The target is a DNA transformation protein, or possibly one domain of it: MPAIKAFLEHVLEKLTSLGPVTGRSMFGGFGVFHDEEMFGLISNDVLYLKADDSNREDYLSRGSSQYKPMPYFRVPDDVFENSEDLSRWAQKSVAIAHAPPKKKK

The starting binder is a 121-residue nanobody: QVQLQESGGGLVQPGGSLRLSCAASGFTGKIYASSWVRQAPGEGREWVSFIFERTGETYYADSVKGRFTIARDNVKNTLYLLMDSLKSDDTAVYYCAKHVSSRLDTGEEYWGQGTQVTVSS

Predicted structure:
């Protein structure tokens, strides 16, 4: 299992500016968490970030695929390679993940 | 030892309903996510529904959205899938899966043995 963690560690290093970011095993890959809220997902060494109506078009306009059925979208390669851009996009996802749940669950 | 046991499957006519249960025991770590996955004959596995245990936030595949509901009973440590308006395309073996909190390199996914759902007239 050590080889599959290398990408997670790489992502966590890129996102240190967001504060307490951690990874946990999920779906044969990793969930990426800020505190207790999952804002990202890693599957097959691809990072997906949480989106809602406020930022979904940023991903769709780049042709990013969704990790169905969950609202996580593939980070474009140019965004991923630029740590400052990645942090900016991820900060939106962190905010979305921390938004209060809808009143009906 | 960890055990997941699905039940509640069976033969049902189109438009019918079923409730699947997944009883969990033997977990020593914290379960942070649970899901239902199905596999039809000759096909790959499809994630049907997912729930985060801390927040209760749920997600559904487009193919079942509006017809299926994932729910849990934290006292009984039991996960449910309420299935309404069943179609022949829903015929599959349904598995529950649980994701246990652990060290980053030792996270665990646990799977049940599955319960058969058959939708046929």
């Amino acid at each position: 299992m050590p080889a599959i963690k290398a990408f997670l560690e790489h992502v966590l290093e890129k996102l240190t500016s967001l504060g307490p970011v951690t990874g946990r095993s999920m779906f044969g890959g990793f969930g990426v968490f800020h505190d207790e809220e999952m804002f990202g997902l890693i599957s097959n060494d691809v990072l997906y970030l949480k989106a809602d109506d406020s930022n979904r078009e940023d991903y769709l306009s780049r042709g990013s695929s969704q990790y169905k059925p969950m609202p996580y979208f593939r980070v474009p390669d140019d965004v991923f390679e630029n740590s400052e851009d990645l942090s900016r996009w991820a900060q939106k996802s962190v905010a979305i993940a921390h938004a209060p749940p809808k009143k009906k669950k | 030892q960890v055990q997941l046991q699905e039940s509640g499957g069976g033969l049902v006519q189109p438009g019918g309903s079923l409730r699947l249960s997944c009883a969990a025991s033997g977990f020593t770590g914290k379960i942070y996510a649970s899901s239902w996955v199905r596999q039809a004959p000759g096909e790959g596995r499809e994630w049907v529904s997912f729930i985060f245990e801390r927040t209760g936030e749920t997600y559904y595949a487009d193919s079942v959205k509006g017809r299926f509901t994932i729910a849990r009973d934290n006292v009984k440590n039991t996960l449910y899938l309420l299935m309404d308006s069943l179609k022949s395309d829903d015929t599959a073996v349904y598995y529950c899966a649980k994701h246990v909190s652990s060290r980053l390199d030792t996270g665990e996914e646990y799977w049940g043995q599955g319960t058969q759902v058959t939708v046929s007239s």

The site centers on a target strand and loop running from Arg24 to Gly28, which offer backbone hydrogen-bonding groups and the hydrophobic side chains of Met26 and Phe27. It also takes in Phe33, Glu36, Glu37, Met38, Lys50 and the stretches from Tyr67 to Tyr72 and Ala97 to Lys102. The nanobody meets this surface with its three binding loops, CDR1 to CDR3, and part of its framework.

Residues are numbered sequentially along each chain, without an antibody numbering scheme. Every structure and every change in binding here is a prediction, not a measurement.

The first candidate is His99→Arg, in CDR3, and its affinity for the target is estimated to be lower than that of the starting design. The histidine rests against the target's Met26 and Phe27, whereas the arginine variant cannot be placed reliably. A long, charged side chain is probably a poor match for that greasy loop. The starting sequence remains the working design, the one on which the next edit is made.

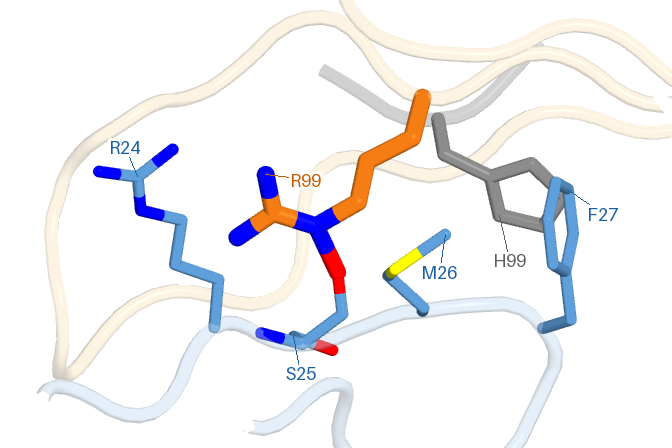
His99→Arg is shown with the old side chain in gray, the new one in orange, and target residues Arg24, Ser25, Met26 and Phe27 in blue. Here and below, any dashes link polar atoms that lie close in one sampled model; the discussion ignores those that don't recur across predictions.

Phe52→Asp, in CDR2, appears detrimental to predicted binding and is dropped. The phenylalanine ring lies against the target's Met38. No trustworthy structure emerges for the variant, but a small carboxylate is unlikely to replace that hydrophobic contact, and it is costly to shield from water.

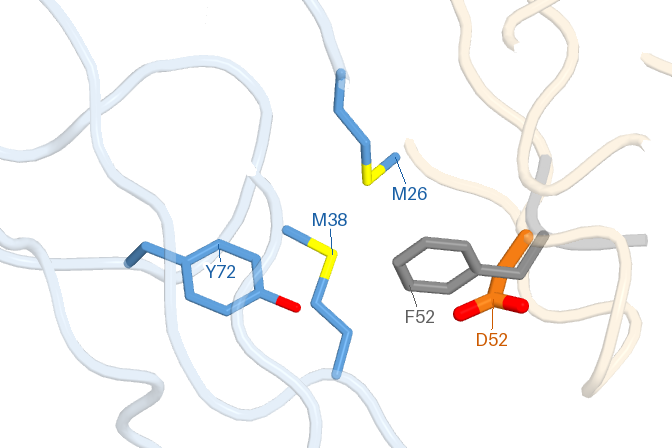
Phe52→Asp is laid onto the earlier design's pose, beside target residues Met26, Met38 and Tyr72.

With Gly107→Asn, in CDR3, computed binding comes out about equal to that of the working design. The glycine's backbone hydrogen bonds to the target's Ser25, while the asparagine finds no lasting partner. Elsewhere, the binder's Tyr32 gains contact with target Met38, and its Phe52 with target Met70. These gains may offset the loss, and glycine stays.

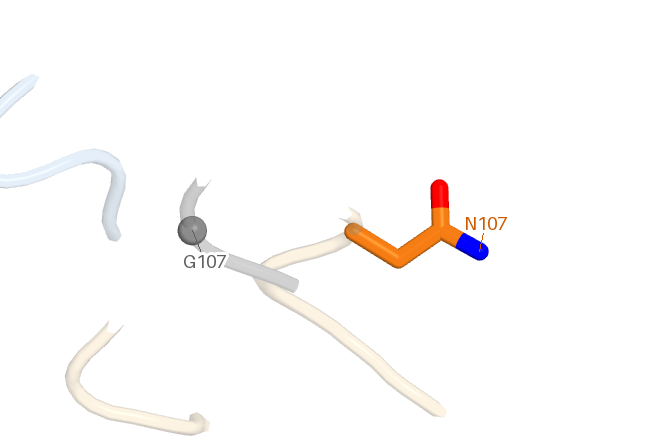
Gly107→Asn is shown with the old binder laid onto the new pose and no target residue near enough to draw.

The Phe52→Ser variant's affinity is estimated to be lower than that of the working design. Again the ring that meets target Met38 is gone, and again the binding geometry is uncertain. Serine is neutral, so charge alone is unlikely to explain the earlier aspartate result. The simpler reading is that both small, polar residues lack the nonpolar surface of phenylalanine, which is retained.

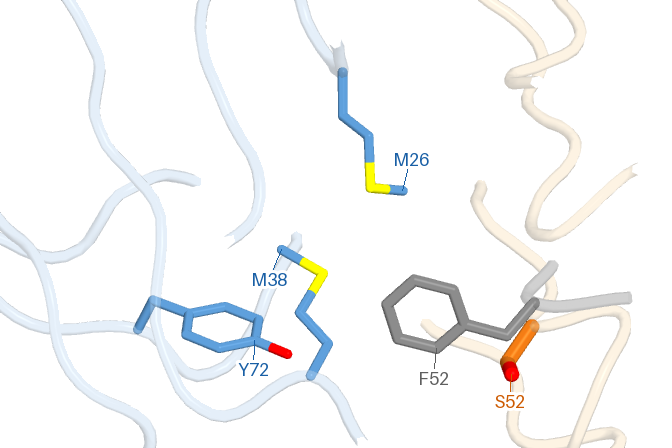
Phe52→Ser is shown near target residues Met26, Met38 and Tyr72.

Tyr59→Lys, also in CDR2, appears to harm modelled binding and is set aside. The tyrosine sits against the target's Pro71, a familiar pairing in which an aromatic face covers a proline ring. The lysine variant has no dependable pose, though its flexible, charged side chain presumably makes a poor substitute for that flat surface.

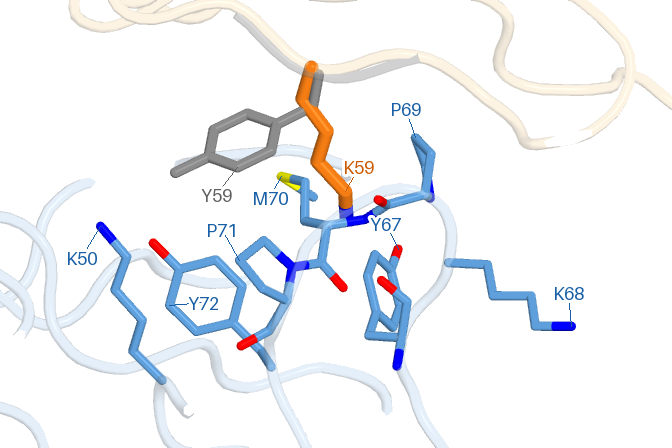
Tyr59→Lys is laid onto the earlier design's pose, with target Lys50 and the stretch from Tyr67 to Tyr72.

With Ala33→Ile, in CDR1, predicted binding comes out stronger than for the working design. Alanine only grazes the target's Met26, but isoleucine reaches far enough to settle against Phe27. The backbone of binder Ser101 also gains a hydrogen bond to target Arg24. The larger hydrophobic side chain plausibly fills spare room beside the target loop, and Ile33 joins the working design.

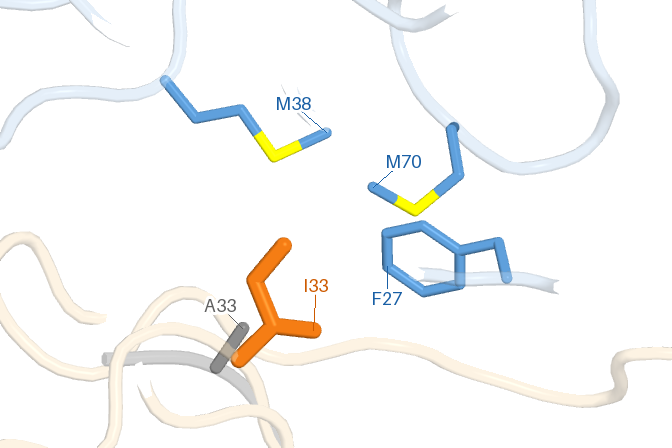
Ala33→Ile is shown with the old binder laid onto the new pose, among target residues Phe27, Met38 and Met70.

The next candidate, Glu57→Trp in CDR2, has an estimated affinity far below that of the working design and is discarded. Glu57 forms a salt bridge with target Lys50 in the starting complex, but by now it only brushes that residue. So faint a contact does not explain so large a drop, and the variant gives no reliable structure to inspect. The bulky indole may simply not fit.

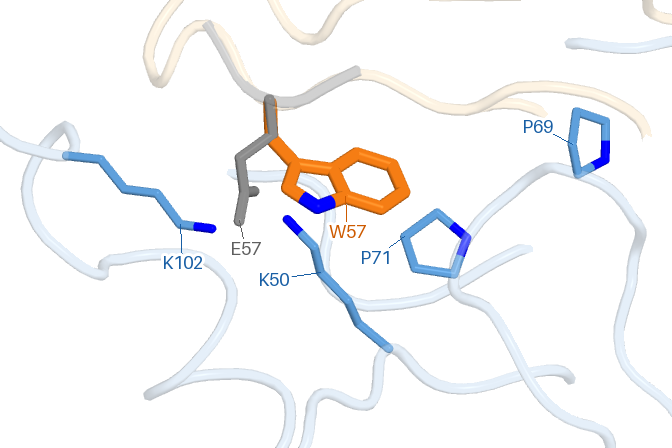
Glu57→Trp is laid onto the earlier design's pose, near target residues Lys50, Pro69, Pro71 and Lys102.

Ser101→Tyr, in CDR3, appears beneficial to computed binding. The serine touches the target's Phe33 and hydrogen bonds through its backbone to Arg24. Tyrosine gives up that bond but lies against Arg24, Phe33 and Glu36. Its broad ring probably suits a patch made of an aromatic group and the carbon stems of charged side chains. Tyr101 is carried forward alongside Ile33.

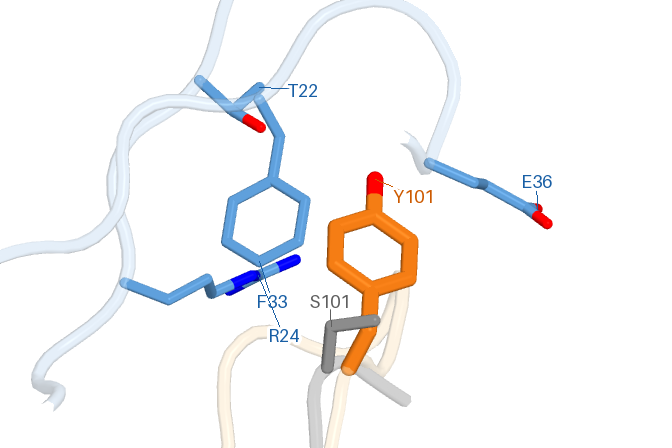
Ser101→Tyr is shown with target residues Thr22, Arg24, Phe33 and Glu36.

With Arg54→Gln, in CDR2, modelled binding comes out far weaker than for the working design, so arginine stays. It lies along the target's Glu37, forms a salt bridge with it, and hydrogen bonds to the backbone of Ala97 and Ala99. The variant cannot be positioned with confidence. Glutamine can donate hydrogen bonds, but being shorter and neutral, it probably cannot tie these parts of the target together.

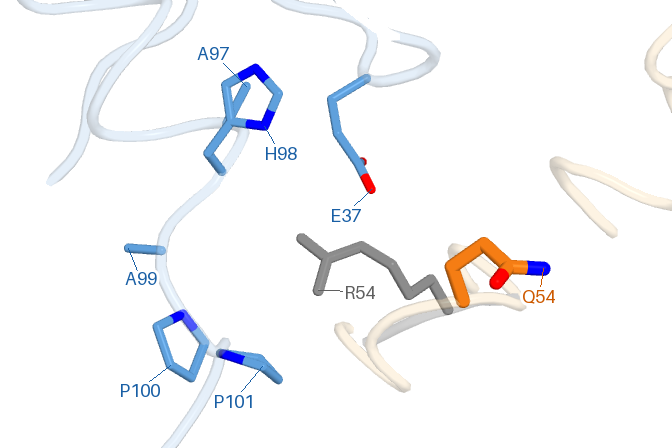
Arg54→Gln is shown with target Glu37 and the stretch from Ala97 to Pro101.

The Arg54→Ser variant's affinity is likewise estimated to be much lower than that of the working design, and the edit is dropped. Its pose is uncertain too. Serine has no charge to pair with target Glu37 and even less reach toward the backbone of Ala97 and Ala99, which suggests the same cause.

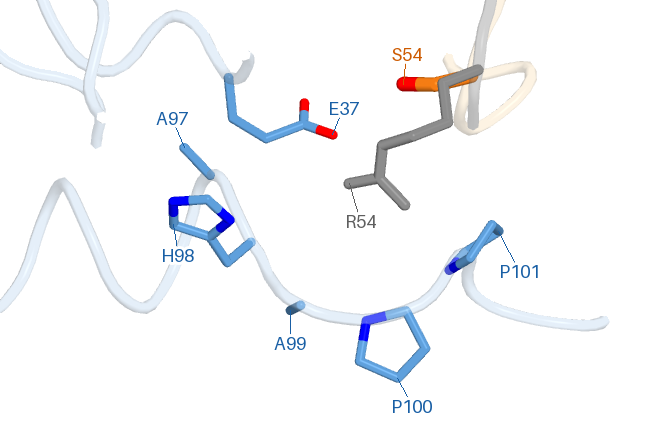
Arg54→Ser is shown beside target residues including Glu37, Ala97 and Ala99.

Tyr101→Asp appears unfavorable for predicted binding. The aspartate makes a salt bridge with the target's Arg24, but gives up the ring's contact with Arg24, Phe33 and Glu36. Binder Tyr32 also loses its hydrogen bond to target Glu37, and binder Glu108 loses its contacts with target Arg24 and the Ser25 backbone. A new charge pair apparently cannot repay all this, so tyrosine is kept.

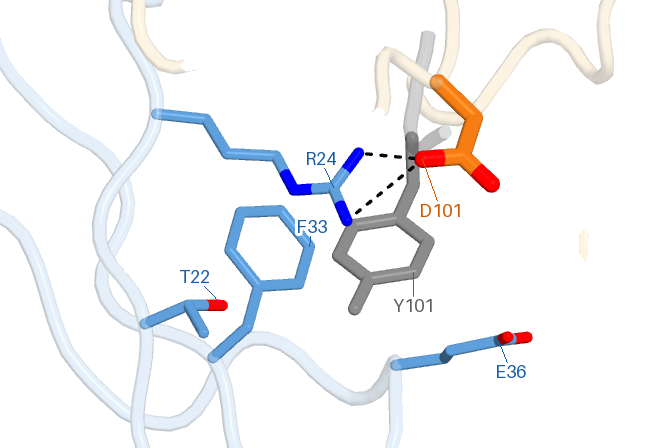
Tyr101→Asp is shown among target residues Thr22, Arg24, Phe33 and Glu36.

With Glu109→Asp, in CDR3, computed binding comes out stronger than for the working design. Both acids hydrogen bond to the backbone of target Phe27, but aspartate, shorter by one methylene, also nestles against Met26 and Phe27. The closer fit seems to outweigh a cost next door, where binder Glu108 loses its contacts with target Arg24 and Ser25. Asp109 enters the working design.

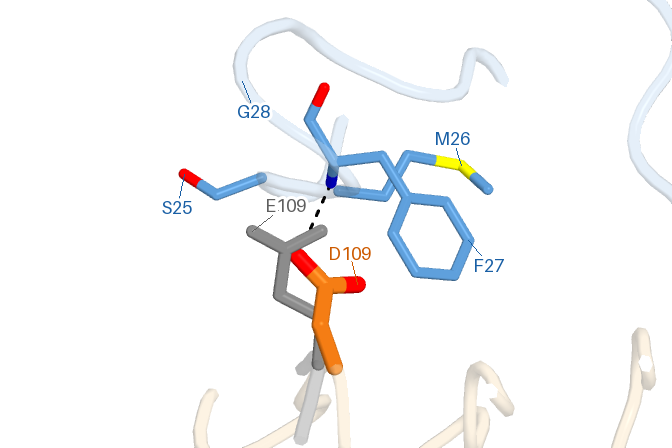
Glu109→Asp is shown with target residues Ser25, Met26, Phe27 and Gly28.

For Arg54→Tyr, affinity is estimated to be far lower than that of the working design, which stays unchanged. Where arginine engages target Glu37, Ala97 and Ala99, tyrosine holds no consistent contact. Binder Tyr32 also loses its hydrogen bond to Glu37, and framework Trp47 parts from target Pro69. Size alone does not seem to replace arginine's charge and hydrogen-bonding geometry.

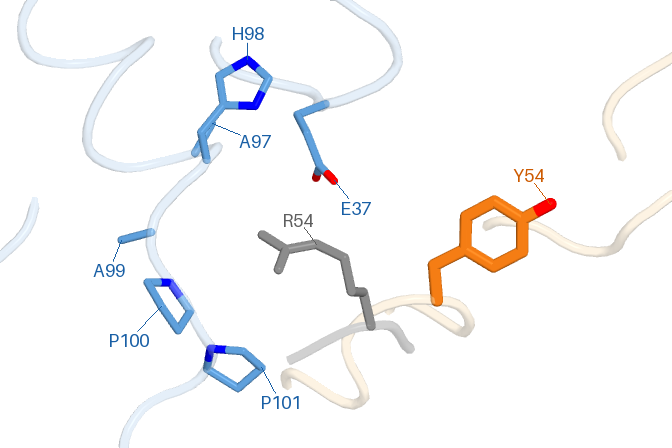
Arg54→Tyr is shown near target Glu37 and residues Ala97 to Pro101.

Asp109→Ile appears severely detrimental to modelled binding and is rejected. Isoleucine might look a natural partner for the target's Met26 and Phe27, yet it keeps neither aspartate's contact with them nor its hydrogen bond to the Phe27 backbone. The bond from binder Tyr32 to target Glu37 disappears as well. This position probably needs a hydrogen bond acceptor despite its hydrophobic neighbors.

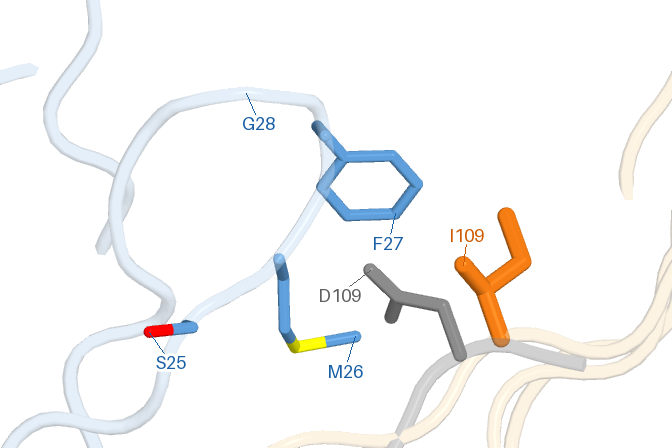
Asp109→Ile is shown beside the target segment from Ser25 to Gly28.

With Arg54→Ser, tried again now that Asp109 is in place, predicted binding comes out far weaker than for the working design. This time there is a structure to read: serine just skims target Glu37, with no salt bridge and no bonds to Ala97 or Ala99. Binder Ile33 picks up contact with target Met26, but that seems poor compensation, and arginine remains.

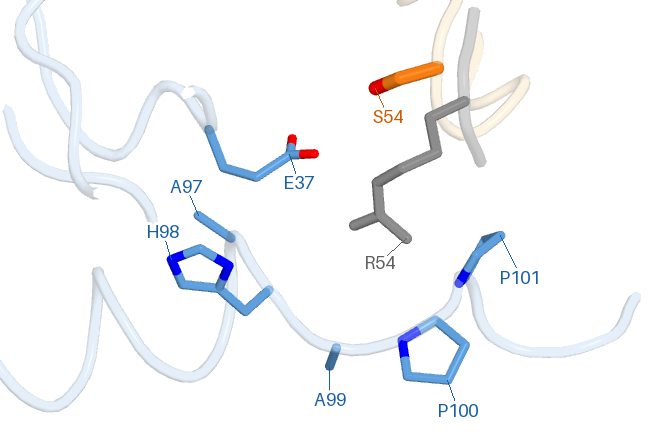
Arg54→Ser is shown with target residues Glu37, Ala97, His98, Ala99, Pro100 and Pro101.

The candidate Asp105→Gly, in CDR3, has an estimated affinity higher than that of the working design. It trades a salt bridge with target Arg24 for a hydrogen bond from its own backbone to the same residue. The backbone of binder Arg103 now bonds to Arg24 too, and binder Glu108 pairs backbone to backbone with target Ser25, although binder Trp47 loses contact with target Pro69. Glycine's flexibility may let CDR3 lie more closely along the target strand. The edit is carried forward.

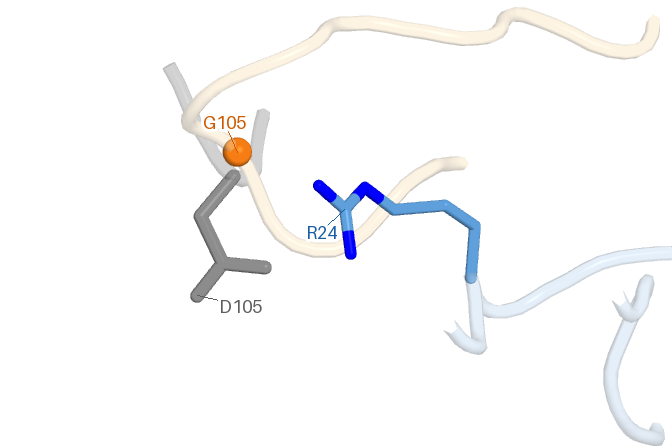
Asp105→Gly is shown next to target Arg24.

Asp109→Met appears highly damaging to computed binding and is not kept. Methionine does lie against target Met26 and Phe27, but aspartate's hydrogen bonds, which by now reach the backbone of both Phe27 and Gly28, are gone. In CDR3, His99 shifts from target Phe27 to Met26, while Arg103 and Thr106 lose their backbone bonds to target Arg24 and Ser25, respectively. New contacts from binder Phe52 to target Met70 and binder Glu57 to target Lys50 do not make up the difference. As with isoleucine, the missing polar anchor is the likely cause.

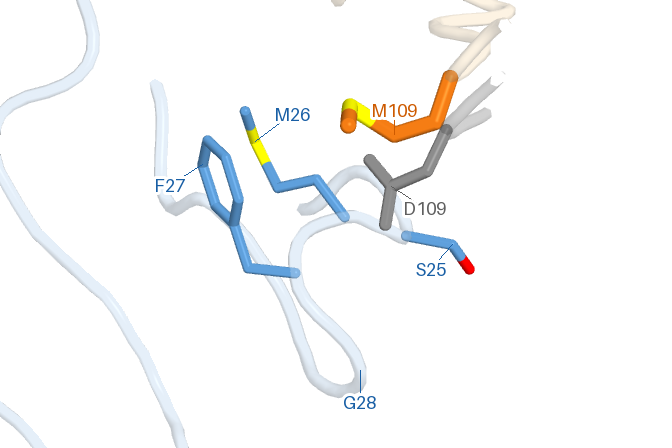
Asp109→Met is shown among target residues Ser25, Met26, Phe27 and Gly28.

The best design overall carries Ala33→Ile/Ser101→Tyr/Asp105→Gly/Glu109→Asp. It is predicted to bind far better than the starting nanobody, and its interface is modelled with confidence.

Its sequence is: QVQLQESGGGLVQPGGSLRLSCAASGFTGKIYISSWVRQAPGEGREWVSFIFERTGETYYADSVKGRFTIARDNVKNTLYLLMDSLKSDDTAVYYCAKHVYSRLGTGEDYWGQGTQVTVSS

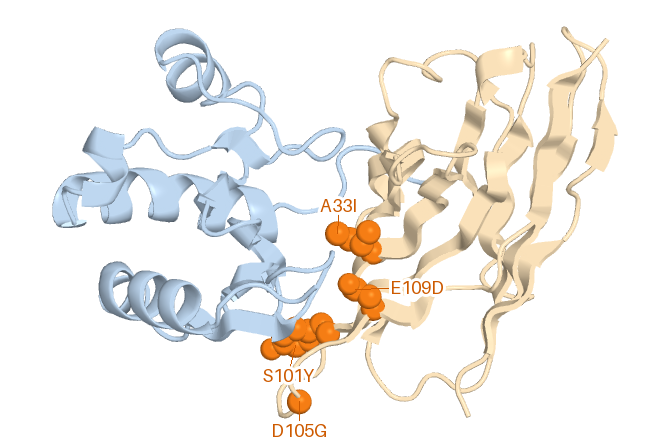
The whole final complex has the target in pale blue, the binder in pale orange, and the side chains that differ from the start as orange spheres.

Against this target, the predictions favor a binder that surrounds Phe27 with hydrophobic and aromatic side chains, here the binder's Ile33, Trp47, Phe50 and His99. Further rings cover the neighboring patches. Binder Tyr32 and Tyr101 meet the area around target Phe33, while binder Phe52 and Tyr59 end up on the stretch around target Pro71.

They also favor well-placed polar anchors. Binder position 54 does best with arginine, which links target Glu37 to the backbone of Ala97 and Ala99. Position 109 does best with a short acid that bonds to the backbone of target Phe27 and Gly28. Glycine is preferred to aspartate at 105, probably because it helps the CDR3 backbone engage target Arg24 and Ser25.

The largest predicted penalties come from replacing the binder's Arg54, making position 109 hydrophobic, or putting tryptophan at 57. Small polar residues at 52, lysine at 59 and arginine at 99 are also disfavored. So is aspartate at 101 or 105: although either can form a salt bridge with the target's Arg24, the predictions favor meeting that arginine with an aromatic ring and backbone hydrogen bonds.